Scientist: The target is a DNA-binding MarR family transcriptional regulator from Actinomycetes, possibly one domain of it: MPPAKRKTDSSATAKPVTPYAEFERAVAVYTAAGGQESVQRIVTAISRVGRRLDIYYRQQFLDLDISPGEWSVLTSLAVEGPEGHSTPSHLADVCGVSPSTMTHRLDGMVARELVAREPDATNRTRMQVTLTSAGWELFRRAVTEADVVESNLVTPLDDDERRQLAMLLEKIVAGLRAH

The starting binder is a minibinder: SKDEEEIRELYEEALRLAKEVGPLVEEILKRTGDPNSKEYKKAMRRFGRAMELFGNNVEFIKAEGGKLSPERIKQILRQSVKNFKFEREAIRKM

Predicted structure:
Amino acid sequence: MPPAKRKTDSSATAKPVTPYAEFERAVAVYTAAGGQESVQRIVTAISRVGRRLDIYYRQQFLDLDISPGEWSVLTSLAVEGPEGHSTPSHLADVCGVSPSTMTHRLDGMVARELVAREPDATNRTRMQVTLTSAGWELFRRAVTEADVVESNLVTPLDDDERRQLAMLLEKIVAGLRAH
Amino acid sequence: SKDEEEIRELYEEALRLAKEVGPLVEEILKRTGDPNSKEYKKAMRRFGRAMELFGNNVEFIKAEGGKLSPERIKQILRQSVKNFKFEREAIRKM
Repeated sequence: MPPAKRKTDSSATAKPVTPYAEFERAVAVYTAAGGQESVQRIVTAISRVGRRLDIYYRQQFLDLDISPGEWSVLTSLAVEGPEGHSTPSHLADVCGVSPSTMTHRLDGMVARELVAREPDATNRTRMQVTLTSAGWELFRRAVTEADVVESNLVTPLDDDERRQLAMLLEKIVAGLRAH
Repeated sequence: SKDEEEIRELYEEALRLAKEVGPLVEEILKRTGDPNSKEYKKAMRRFGRAMELFGNNVEFIKAEGGKLSPERIKQILRQSVKNFKFEREAIRKM
């Protein structure tokens, strides 16, 4: 269970507080409240690492002048490959937003020339959405820049530790149920 | 020792690169005349992030208190050098 908010009583005494010290305190609070320590260490670590990545990704989105929602569309289309495409309804489902929200988002992205929207050649009542050359270039740039922060995140781990962590996290992913 | 000299050289190279980037960011402020411009804010974010990542690496090395091999320390510092070179070029193109 990730902590909701941690402004510290200990900071009132001018002690430096490291991210690891904050992690240990959060685990101790949840464990004292009845949480299972081994589980809380895992969940709290995942949450804090994920939150740090989110901070860096948000800074990156500002640098690239895109929103997280626009990024979701770009990534959804990029995984379809260079000639891949999708529909507005499928994009709304994958991105977890209403159809009207996705239509508005796509309108803006078309205006920015990041995506193209065309009637489907085989069904003129269906719209096809594709990634433009400019959209593809923006996606590639974002991936390249994200590599810098992502590589720094795992600096404390050597190659064997990186492999082990990946395998353990993949076991957790494999255990997830679709909802 | 040779390892200590190489580590020092890498640390100093990272610092030298950081000192090159700061003036590039200031030059953007002079050109725009506006500390709230998108261009200046972007340059400041990029530089600030690079400095934070470097600081984190240095703090990690210090916290390990000599437990890291010289090869690991050099690898970490080379990553900082690479990061500053990347940001220098990105800001130069702004």

Every structure and binding effect here is computed, not measured.

Would F60Y+Q79Y be a step backward for this binder?

Colleague: Yes, predicted binding worsens sharply. The binder's F60 rests against target P156, and its Q79 hydrogen-bonds to target T155 and the S151 backbone. The mutant has no reliable placement, so I can't tell which tyrosine is responsible. The starting design remains the baseline.

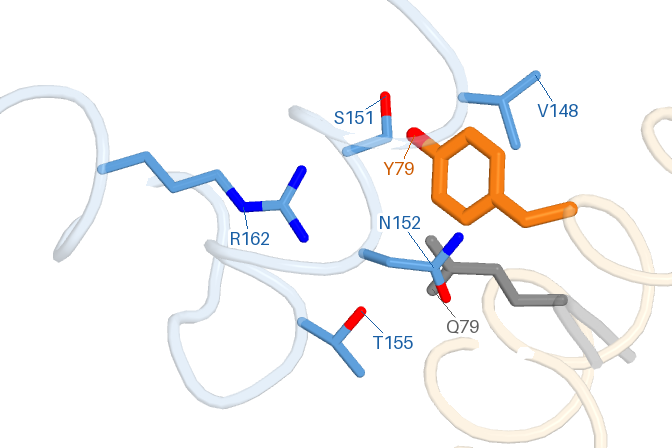
Q79Y near target S151, N152 and T155, with the old side chain gray, the new one orange and target residues blue. Only one of the repeated predictions is pictured each time, with dashes for its possible hydrogen bonds; a bond that most other predictions lack is treated as absent in the text.

Scientist: Does R46Q sacrifice binding strength?

Colleague: Yes, predicted strength drops, so the baseline stands. The binder's R46 lies against target D63 and forms a salt bridge with target E145. The mutant's position is uncertain, but neutral glutamine cannot make that bridge, which suggests the charge matters.

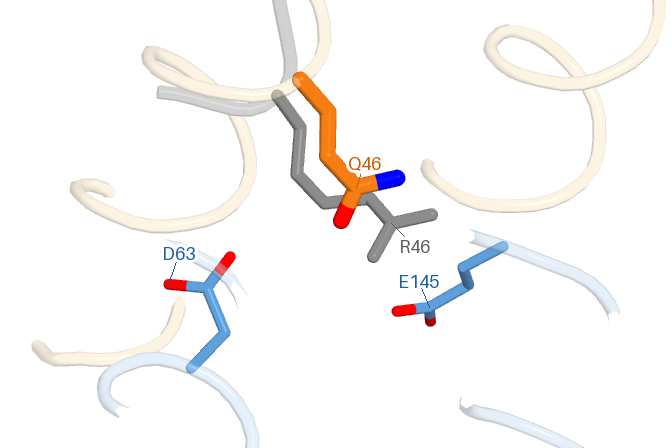
R46Q with target D63 and E145.

Scientist: If we make G48K+I76V+E87Y, do we lose affinity?

Colleague: No, we gain a lot of predicted affinity, and this becomes the baseline. Binder Y87 reaches target V148, where glutamate made no lasting contact, and a ring plausibly suits that nonpolar side chain. V76 keeps isoleucine's contact with target T155, while position 48 stays off the interface. Binder K42 also trades a hydrogen bond to the target's D63 backbone for a salt bridge with D65. This mutant alone can't apportion the credit.

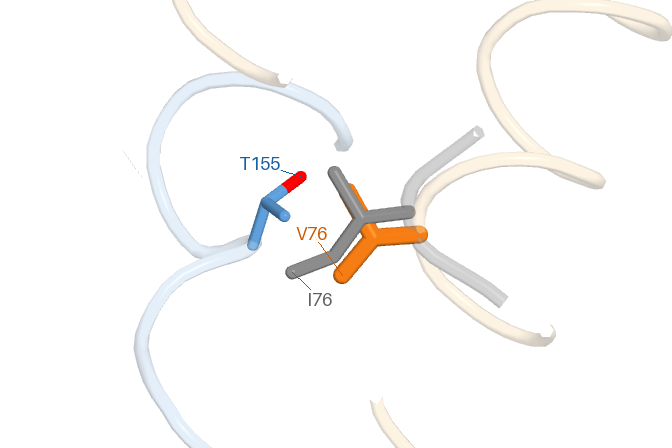
I76V with target T155.

Scientist: How would you describe the impact of K42Y on binding?

Colleague: Negligible, going by the prediction, so we keep lysine. Tyrosine still touches target D63 but gives up the bridge to D65, which therefore seems dispensable.

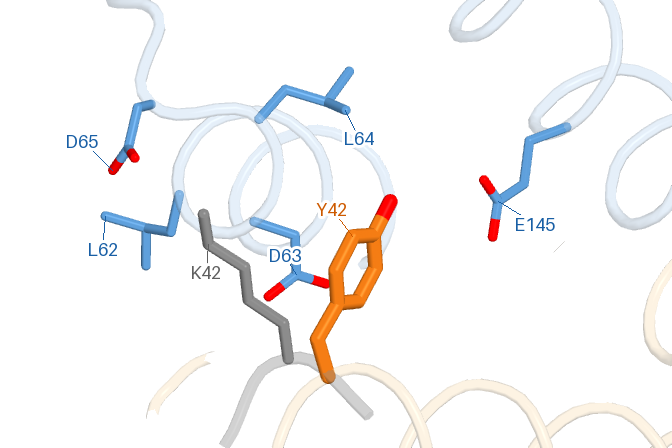
K42Y with target L62, D63, D65 and E145.

Scientist: Say whether L53V+F60M+R72H hurts or helps binding.

Colleague: It hurts predicted binding badly and is set aside. Binder positions 53 and 60 still touch target N152 and P156, respectively. H72 keeps arginine's hydrogen bond to the target's T155 backbone, loses the one to P156, and settles against P156 through D158. Binder N57 switches its hydrogen bond from target N152 to T155. With so much retained, the contacts don't explain the size of the loss.

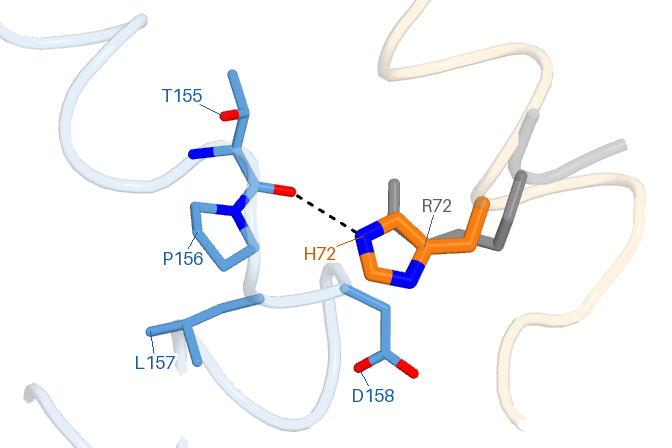
R72H with target T155, P156, L157 and D158.

Scientist: Were the binder to carry A90V, how would it fare against the baseline?

Colleague: It is predicted to do better, and becomes the baseline. Valine, on the binder's third helix, just grazes target E145, which alanine didn't reach. Binder N56 and the L53 backbone also gain hydrogen bonds to target N152, so the benefit may be partly indirect.

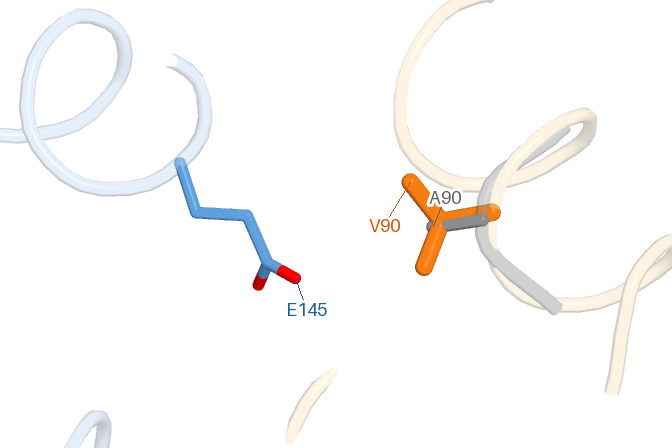
A90V with target E145.

Scientist: Would R72L+Q79M be a step backward?

Colleague: Yes, modelled binding worsens, and the baseline holds. Binder M79 lies along target S151, N152 and T155, whereas glutamine only brushed T155. L72 touches target P156 but cannot make arginine's hydrogen bonds to the T155 and P156 backbone. Losing those may outweigh the added packing, though the mutations aren't separated.

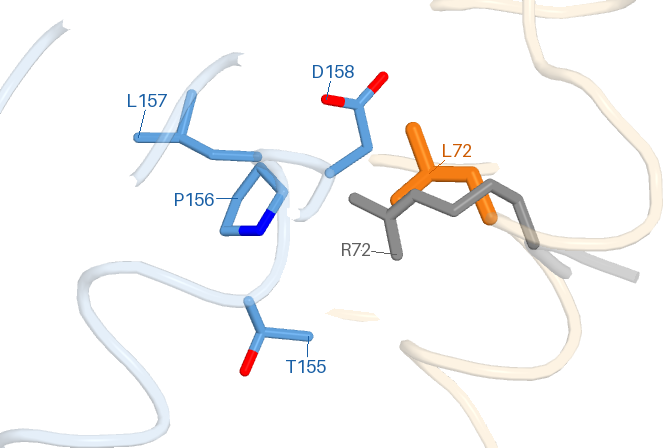
R72L with target T155, P156, L157 and D158.

Scientist: Does Y87N sacrifice binding strength?

Colleague: Yes, a great deal of predicted strength, so tyrosine stays. The small, polar asparagine loses target V148, and the binder's neighboring F86 comes away from target T144 and V148. I infer that Y87 both covers this patch and helps seat F86, and that it contributed to the earlier triple mutant's gain.

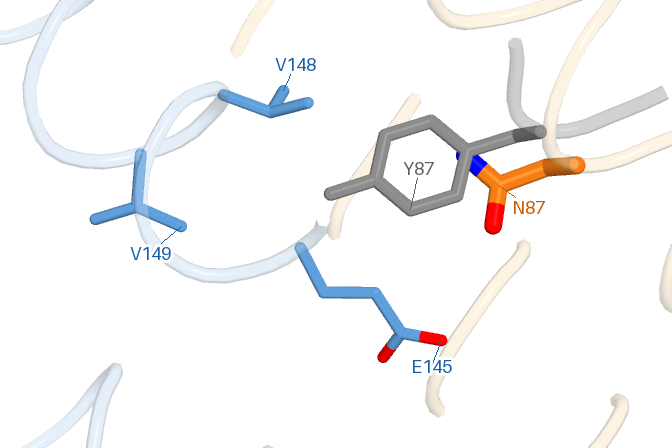
Y87N with target E145, V148 and V149.

Scientist: If we make V25A, do we lose affinity?

Colleague: No, predicted affinity is kept, and the baseline is unchanged. Neither side chain engages the target from this spot on the binder's first helix.

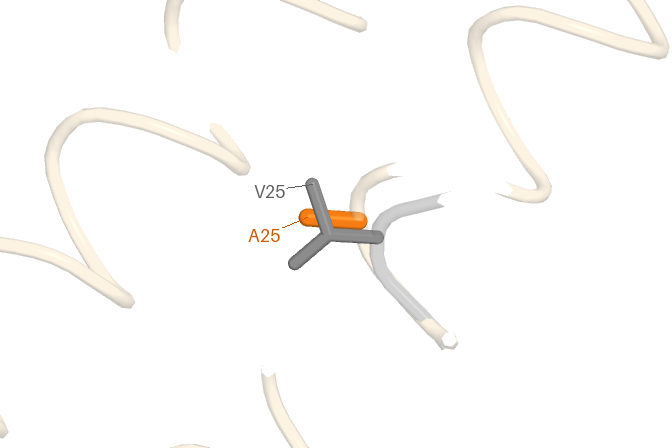
V25A, with no target residue close enough to draw.

Scientist: What is the impact of R45I+E52R+N56S on binding?

Colleague: Negative in the prediction, so we pass on it. Binder R45 touched target L62 and formed a salt bridge with D63, while isoleucine only touches target Q59. Binder E52 paired with target R52 and hydrogen-bonded to target Y56. Its replacement does neither, perhaps repelled by the like charge. Binder S56 loses the hydrogen bond to target N152. Any of these losses could contribute.

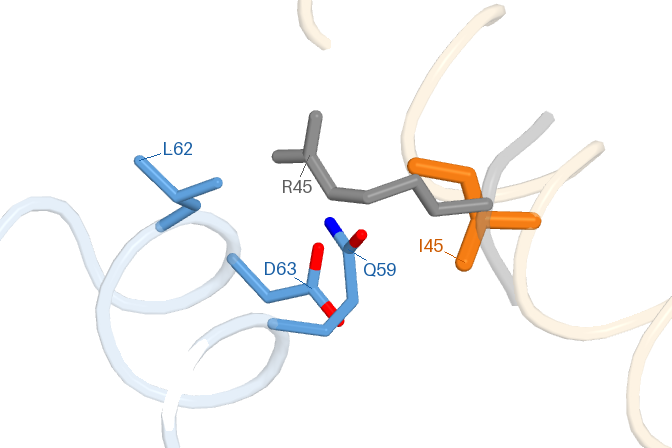
R45I with target Q59, L62 and D63.

Scientist: Say whether F86Y+V90L hurts or helps binding.

Colleague: It hurts, by the computation, and the baseline stays. Binder Y86 retains phenylalanine's contacts with target T144, E145 and V148, and L90 meets E145 more fully than valine did. Farther off, binder R46 loses contact with target D63, and R72 its hydrogen bond to the target's P156 backbone. The added bulk might shift the binder, but the local contacts give no clear cause.

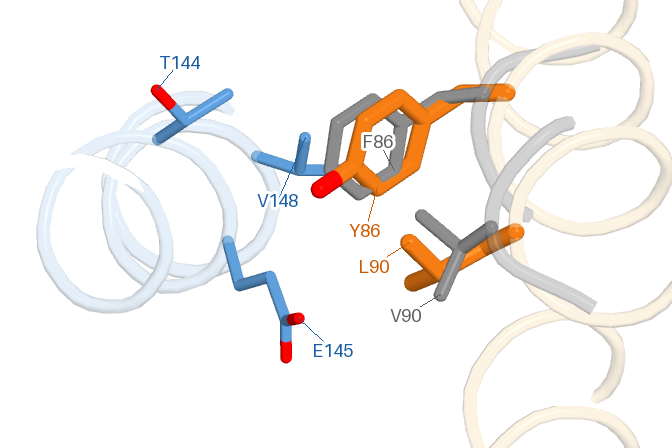
F86Y+V90L with target T144, E145 and V148.

Scientist: How would a binder carrying L15V+N56D fare against the baseline?

Colleague: Better, as modelled, and it becomes the new baseline. Binder position 56 exchanges its hydrogen bond to target N152 for a salt bridge with target R52, and binder R49 and L53 gain contact with target Y56. Position 15 is away from the interface either way. The new charge pair is the likelier cause, though it isn't isolated.

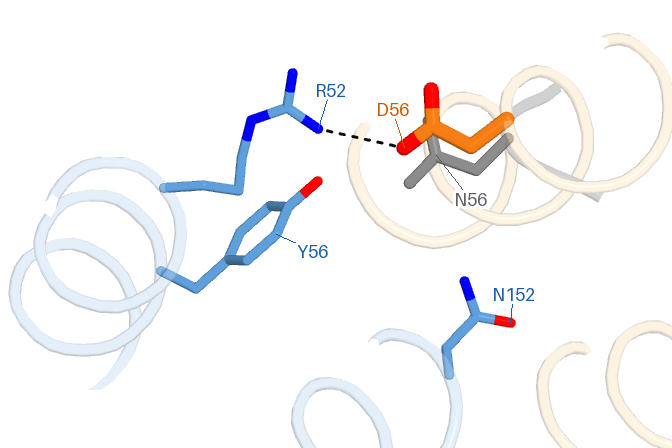
N56D with target R52, Y56 and N152.

Scientist: Would L29K+I91L+K93E be a step backward?

Colleague: No, predicted binding more or less stands still, so we keep the baseline. Binder positions 29 and 91 remain clear of the target. E93 forms a salt bridge with target R141 where lysine had no partner, but an exposed pair near the binder's tip may be worth little.

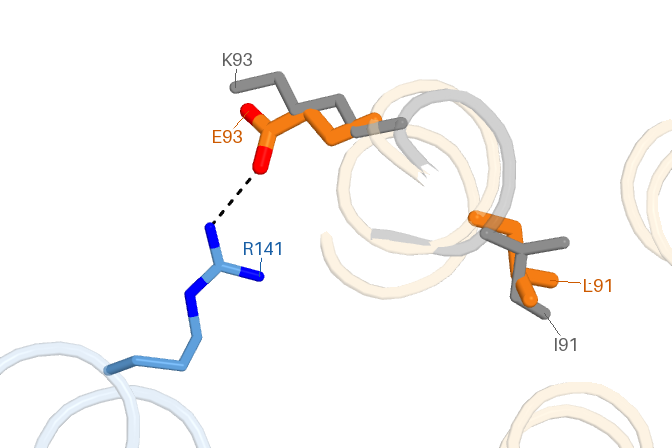
K93E and I91L with target R141.

Scientist: Does P23E sacrifice binding strength?

Colleague: No, predicted strength is preserved, and the baseline carries on. Neither proline nor glutamate reaches the target from the binder's first helix.

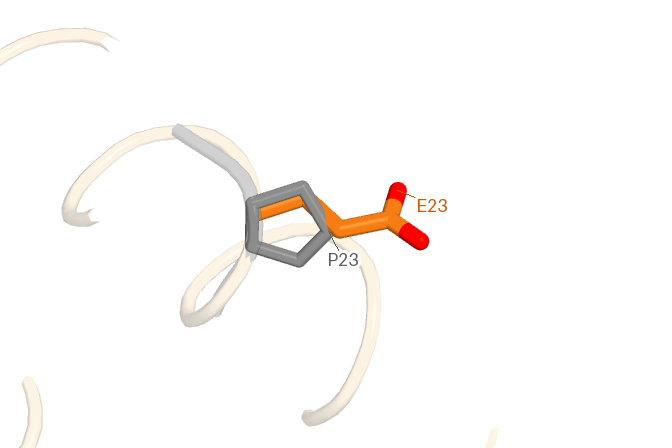
P23E, with no target residue near enough to show.

Scientist: If we make E59N+S69T+M94Q, do we lose affinity?

Colleague: No, computed affinity is about the same, and these aren't adopted. None of these binder positions holds a contact with the target, before or after. Binder R46 adds a salt bridge to target D63, without evident benefit.

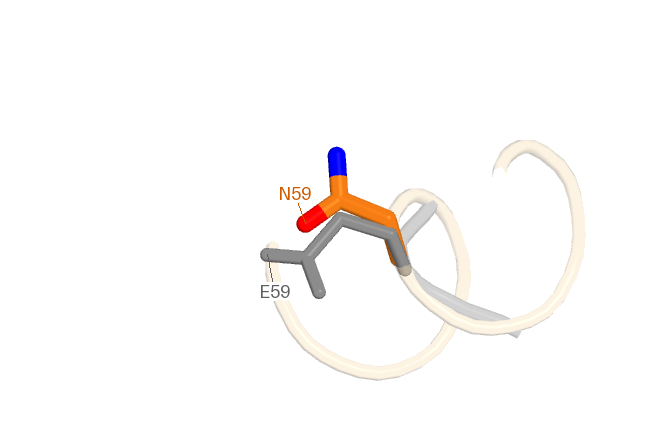
E59N, with no target residue in drawing range.

Scientist: Which design is best overall?

Colleague: The one carrying L15V+G48K+N56D+I76V+E87Y+A90V, predicted to bind far better than the start, with a confidently modelled interface: SKDEEEIRELYEEAVRLAKEVGPLVEEILKRTGDPNSKEYKKAMRRFKRAMELFGDNVEFIKAEGGKLSPERIKQVLRQSVKNFKFYREVIRKM

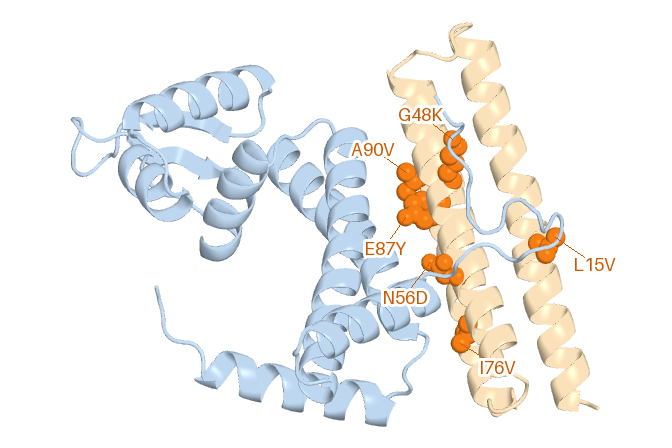
The final complex, with the target pale blue, the binder pale orange and side chains that differ from the start as orange spheres.

Scientist: What does this target want from a binder?

Colleague: The predictions favor complementary charges along the binder's second helix: R45, R46 and R49 facing the target's acidic D63 and E145, and D56 facing target R52. On the same helix, hydrophobic L53 covers target Y56, V149 and N152, F60 meets target P156, and N57 hydrogen-bonds to target N152.

On the third helix, they favor aromatic F86 and Y87 around target V148, a modest valine at 90, and R72 donating hydrogen bonds to the target's T155 and P156 backbone. Binder V76, Q79 and N83 line the target stretch from V148 to T155.

The clearest things to avoid are a neutral glutamine at binder position 46 and a small polar residue at 87. Replacing binder R45, E52, L53, F60, R72, Q79 or F86, or enlarging V90, also fared worse, but only in combinations. The first-helix positions tried, the binder's tip and the charge at 42 appear more forgiving.